# Substitutions in a minibinder against a type III effector protein

The target is a type III effector protein from Rhodobacterales, or possibly one domain of it.

Target sequence: MSNLPVYKYNRGFEAPLAKIWKAWTDPTLLAVWYGPGVETIIHEFDPKAGGRWLNEMKWGEKSDFSRMDFIEVETARRMVWNHSSTDKDWNIQPSQMMPDWPKTLLTTVSFVDKGDKTKVQLEQIPVDATEAEIACFTKMMSNMDNGWGKGFDLLETLISDKV

Starting binder: QTVEEKRAKIPPELLEELLKVYESMEEFLGDGADKTPPHLPSFSEDQLAVLKEDYKELKKKKGGKKK

All structures and outcomes here are computed predictions, not measurements.

## Round 1

Leu14→Gly + Met25→Phe + Ser42→Pro is predicted to be damaging. Binder position 14 loses its faint contact with target Lys139 and Met140, while Phe25 rests on target Met97 as methionine did. Proline has no amide hydrogen, and the binder's position 42 loses its backbone-to-backbone hydrogen bond with target Asn143. That loss, or glycine weakening the helix, could be responsible.

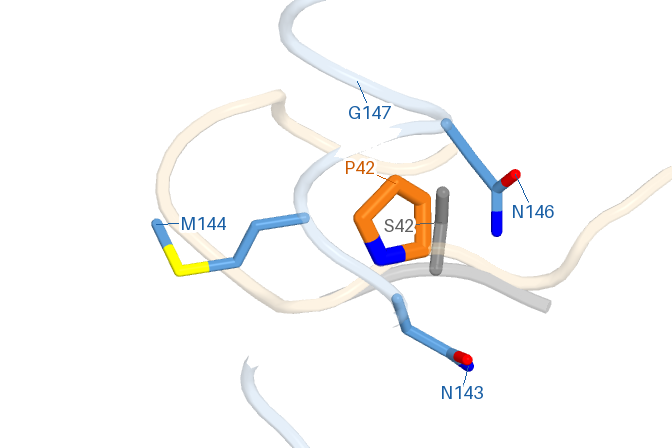
Ser42→Pro beside target Asn143, Asn146 and Gly147, with the old side chain gray, the new one orange and target residues blue. Throughout, dashed lines are the polar contacts of just the one model drawn; the discussion ignores those that don't recur across predictions.

## Round 2

With Pro38→Met + Ser44→Tyr, predicted affinity rises. In the binder's loop, Pro38 lay against target Gly35, Pro36, Met57 and Gly147; the longer, flexible methionine keeps Pro36 and reaches Trp33, Tyr34, Trp148 and Gly151. Binder Ser44 only grazed target Asn146, whereas tyrosine lies against Asn143 and Asn146 and hydrogen-bonds to the latter's backbone. Either substitution could help by burying more surface, and both enter the parent sequence.

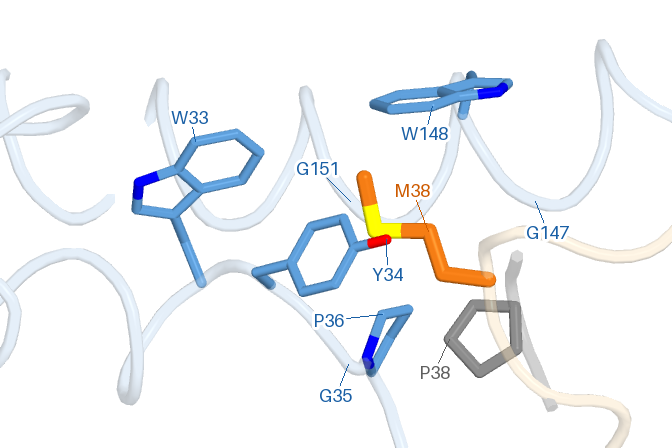
Pro38→Met among target Trp33, Tyr34, Pro36, Trp148 and Gly151.

## Round 3

Pro37→Gly + Ser42→Phe has a strongly negative predicted effect. Binder Pro37 sat against target Trp59, Asp64 and Met97; glycine only brushes Asp64 and probably loosens the loop. Phe42 reaches target Met98 and Met140 but gives up serine's hydrogen bond to Asn146 and the backbone pairing with Asn143. The binder also shifts on the target, suggesting that the new hydrophobic contacts come at the expense of the original fit.

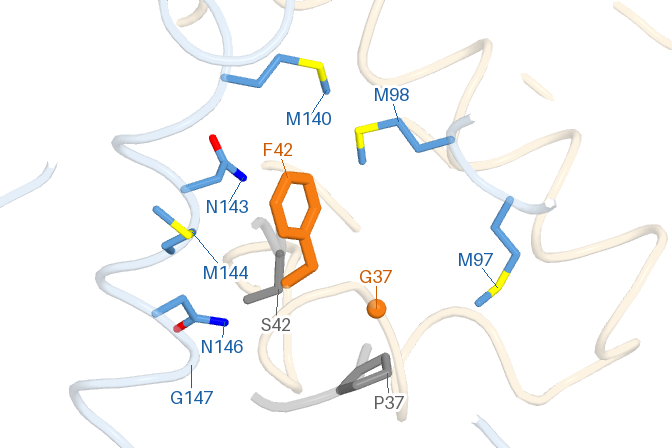
Ser42→Phe and Pro37→Gly near target Met97, Met98, Met140, Asn143 and Asn146.

## Round 4

Val21→Ala + Met25→Ser + Gly32→Asp is predicted to be advantageous. On the binder's second helix, Ala21 keeps target Met98 but lets go of Met140, and Ser25 still touches Met97. In the following loop, Asp32 meets target Trp59, where glycine made no lasting contact. Smaller side chains may let the helix settle more comfortably, though the substitutions cannot be credited separately. All three are carried forward.

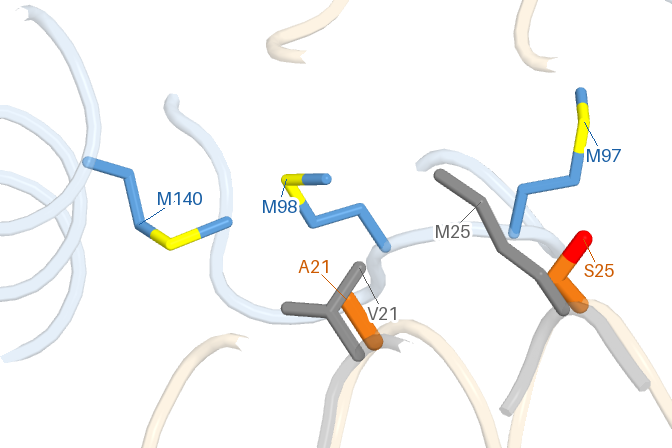
Val21→Ala and Met25→Ser facing target Met97, Met98 and Met140.

## Round 5

Predicted affinity falls sharply with Leu29→Phe + Pro37→Glu, and no reliable bound structure emerges. In the parent sequence, both binder residues lean on target Trp59 and Met97, with Leu29 also touching Lys62. A bulkier ring may crowd this shared patch, while glutamate brings charge to it and removes proline's rigidity.

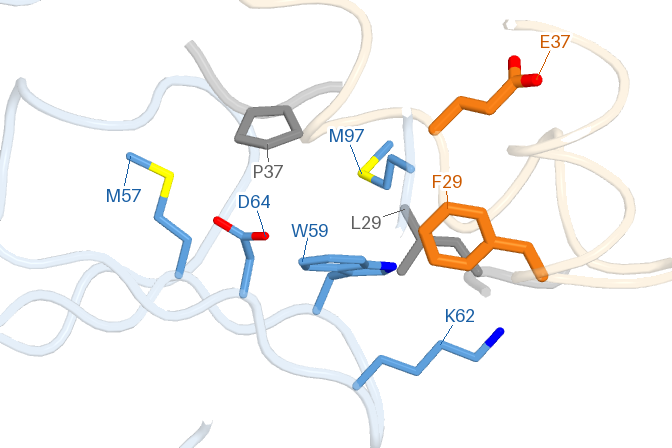
Leu29→Phe and Pro37→Glu with target Trp59, Lys62, Asp64 and Met97.

## Round 6

Phe28→Lys is predicted to be damaging. From the binder's second helix, the aromatic ring covered target Lys62, Ser63, Gln96 and Met97; lysine retains only Gln96. This lone substitution suggests that the site favors a broad nonpolar face. A positive charge near target Lys62 may add to the cost.

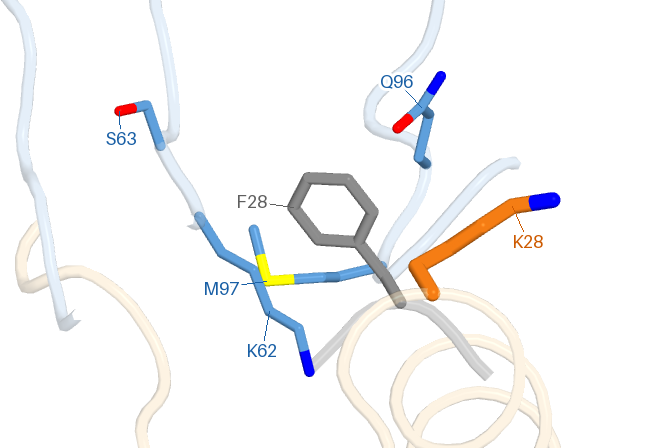
Phe28→Lys beside target Lys62, Ser63, Gln96 and Met97.

## Round 7

For Ser25→Ala + Met38→Pro, the predicted effect is strongly negative. Binder Ala25 keeps only a glancing contact with target Met97. Pro38 returns to target Met57 and Gly147, abandoning Trp33, Tyr34, Trp148 and Gly151. Withdrawal from that aromatic patch is a plausible cause, although the alanine may contribute.

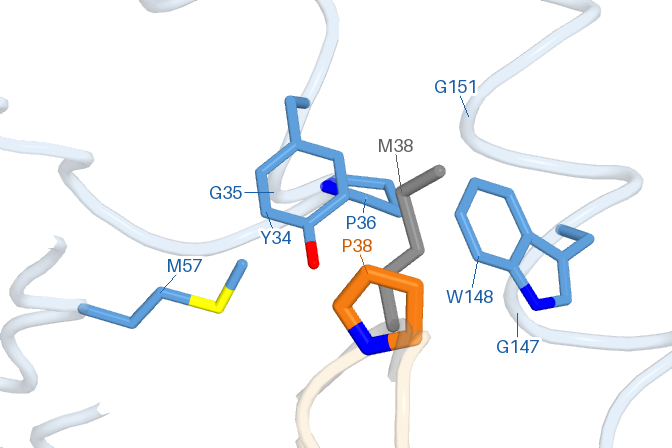
Met38→Pro near target Tyr34, Pro36, Met57, Gly147 and Trp148.

## Round 8

Leu18→Lys + Gln47→Ser is predicted to be severely damaging, leaving the binder's placement uncertain. In the parent sequence, Leu18 rests on target Met140, and Gln47, in the third helix, hydrogen-bonds to target Asn143. Lysine puts charge at a hydrophobic contact, and serine may be too short to keep the bond.

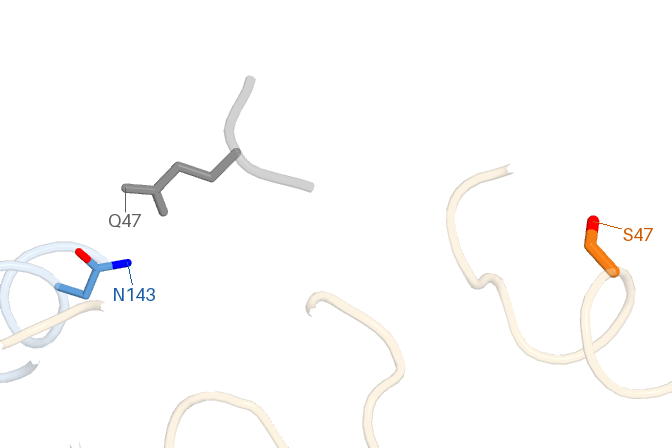
Gln47→Ser by target Asn143, with the variant laid onto the parent's pose.

## Round 9

Met38→Pro + Tyr44→Thr lowers predicted affinity. Binder Pro38 again falls short of the target's aromatic patch. Thr44 only skims target Asn143, losing tyrosine's contact and hydrogen bond with Asn146. The decline is milder than in round 7, but proline has a different companion each time, so its own cost remains unresolved.

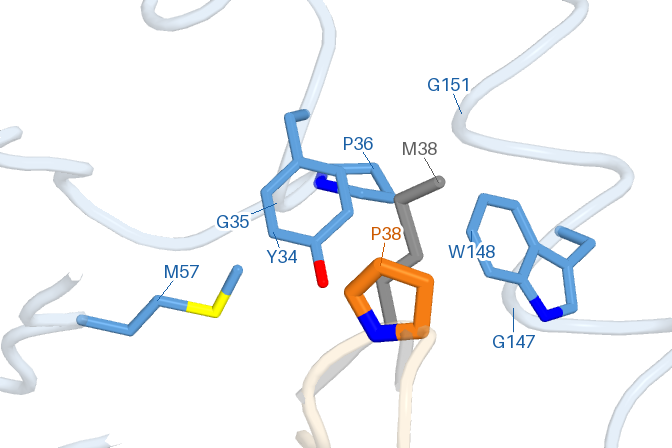
Met38→Pro with target Gly35, Pro36, Met57, Trp148 and Gly151.

## Round 10

Glu13→Tyr + Ser25→Ile + Phe43→Ser brings a steep fall in predicted affinity, and the complex cannot be modelled with confidence. Previously, binder Glu13 touched target Lys139, Ser25 touched Met97, and the backbone of Phe43 hydrogen-bonded to Asn146. Branched isoleucine might crowd Met97, or the phenylalanine ring might support the binder's own loop; the contacts do not identify the cause.

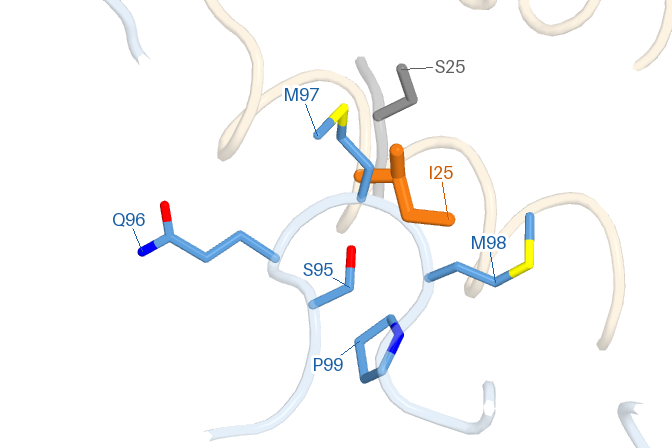
Ser25→Ile near target Gln96, Met97 and Met98, superposed on the parent's pose.

## Round 11

The predicted effect of Ser25→Tyr + Leu40→Gly is strongly negative, with no dependable binding position. In the parent's loop, Leu40 nestles against target Met97 and Trp101, and glycine removes that hydrophobic side chain entirely. Tyrosine also adds bulk where binder Ser25 meets target Met97. Either could disturb this region.

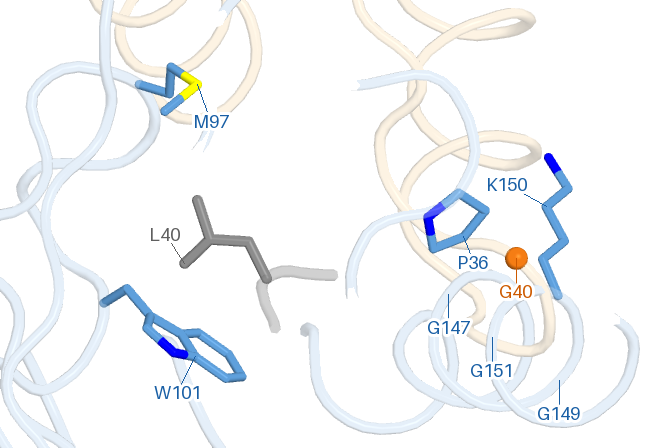
Leu40→Gly near target Pro36, Met97 and Trp101, overlaid on the parent's pose.

## Round 12

Glu13→Asp is predicted to be tolerated, with essentially no change. The shorter acid on the binder's second helix keeps both its charge and its contact with target Lys139, so exact length seems unimportant. The parent sequence retains glutamate.

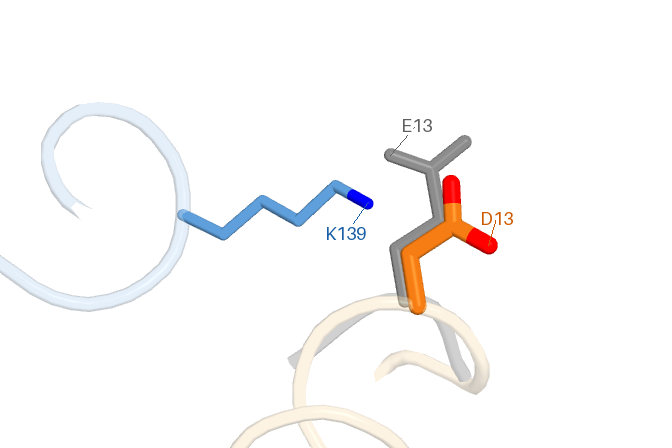
Glu13→Asp beside target Lys139.

## Round 13

With Glu13→Met, predicted affinity holds about level. The binder loses a negative charge and now only brushes target Lys139. Together with round 12, this suggests that the contact contributes little. Glu13 again stays.

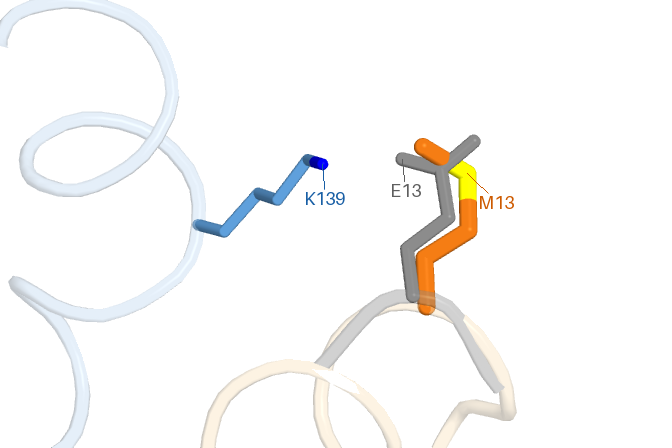
Glu13→Met beside target Lys139.

## Round 14

Leu14→Asn + Phe28→Thr is predicted to be highly damaging. Binder Leu14 lay on target Met140, whereas polar asparagine only grazes Lys139. Thr28 keeps target Met97 and makes a backbone hydrogen bond to Lys62, but no longer covers Ser63 or Gln96. Losing the ring probably matters, as in round 6, and both new residues are also relatively poor helix formers.

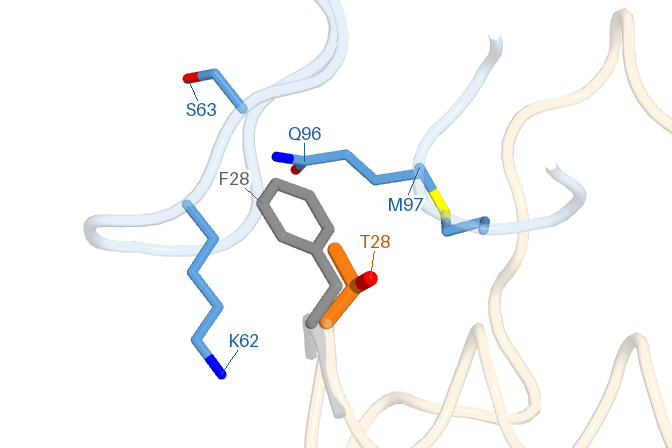
Phe28→Thr with target Lys62, Ser63, Gln96 and Met97.

## Round 15

Predicted affinity falls steeply for Leu14→Glu + Met38→Tyr + His39→Gln, and the binder finds no convincing placement. Glutamate introduces charge where Leu14 met target Met140, and rigid tyrosine may not fit where Met38 did. Glutamine replaces a histidine that hydrogen-bonded to target Asp64 and touched Met57 and His83. Any of these could account for the result.

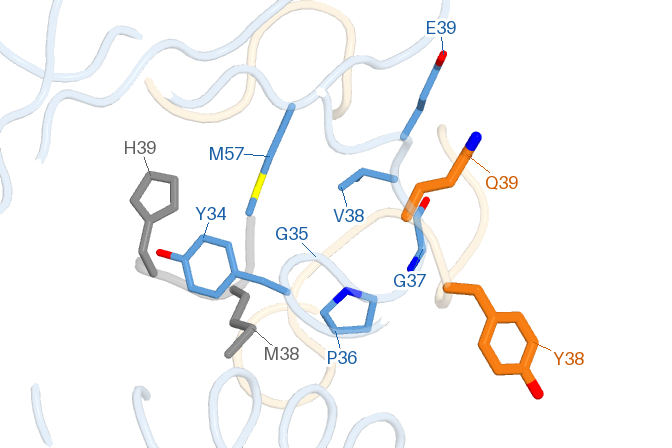
Met38→Tyr and His39→Gln near target Tyr34, Pro36 and Met57, laid onto the parent's pose.

## Round 16

Thr36→Leu has a positive predicted effect. Threonine in the binder's loop made no persistent target contact, while leucine reaches target Met97. Binder Leu40 also gains target Met98, though Lys35 stops lying against target Trp59. Extra hydrophobic cover around the two methionines is the likely benefit, and Leu36 joins the parent sequence.

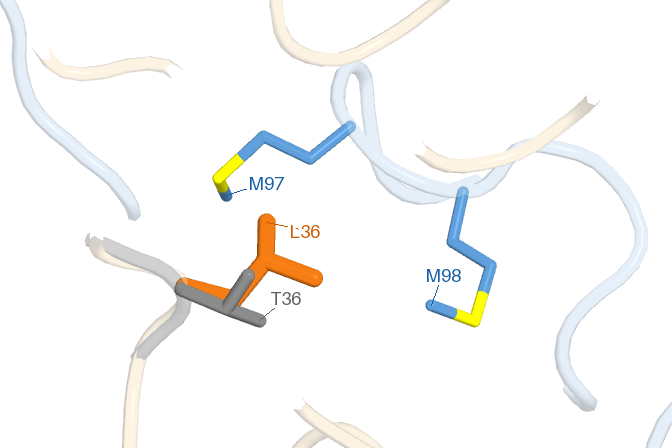
Thr36→Leu beside target Met97 and Met98.

## The final design

The best design overall comes from round 16 and carries Val21→Ala + Met25→Ser + Gly32→Asp + Thr36→Leu + Pro38→Met + Ser44→Tyr. Its interface is confidently modelled, and its predicted binding is far better than that of the starting binder.

Final binder: QTVEEKRAKIPPELLEELLKAYESSEEFLGDDADKLPMHLPSFYEDQLAVLKEDYKELKKKKGGKKK

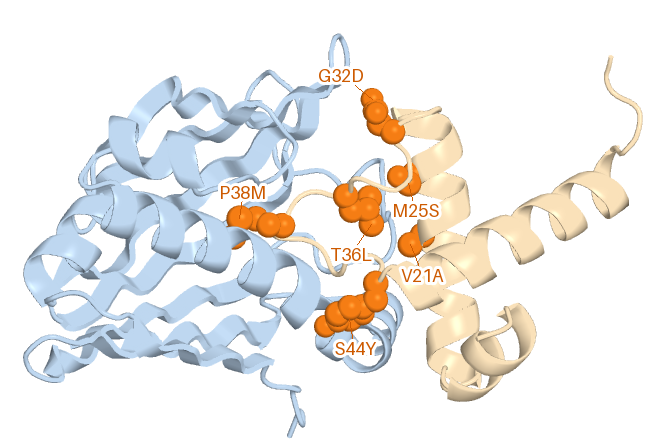
The final complex, with the target pale blue, the binder pale orange and side chains that differ from the start as orange spheres.

## What this target wants

The predictions favor hydrophobic cover around target Trp59, Met97, Met98 and Trp101, supplied by binder Phe28, Leu29, Leu36, Pro37, Leu40 and Pro41. Single substitutions support the ring at 28 and leucine at 36; the other preferences are inferred from combined changes or contacts. Flexible Met38 suits the aromatic patch near target Tyr34 and Trp148, while Leu14 and Leu18 cover target Met140. Small residues at binder positions 21 and 25, with Asp32, are favored as a set.

On the polar side, the models retain binder His39 bonded to target Asp64, and Ser42, the Phe43 backbone, Tyr44 and Gln47 bonded to target Asn143 or Asn146. Binder position 13 accepts either acid or methionine.

The predictions argue against lysine at 28 and, less certainly, polar or charged replacements for Leu14 and Leu18, glycine at 37 or 40, added bulk at 25 or 29, proline or tyrosine at 38, and residues at 42 that disrupt its hydrogen bonds.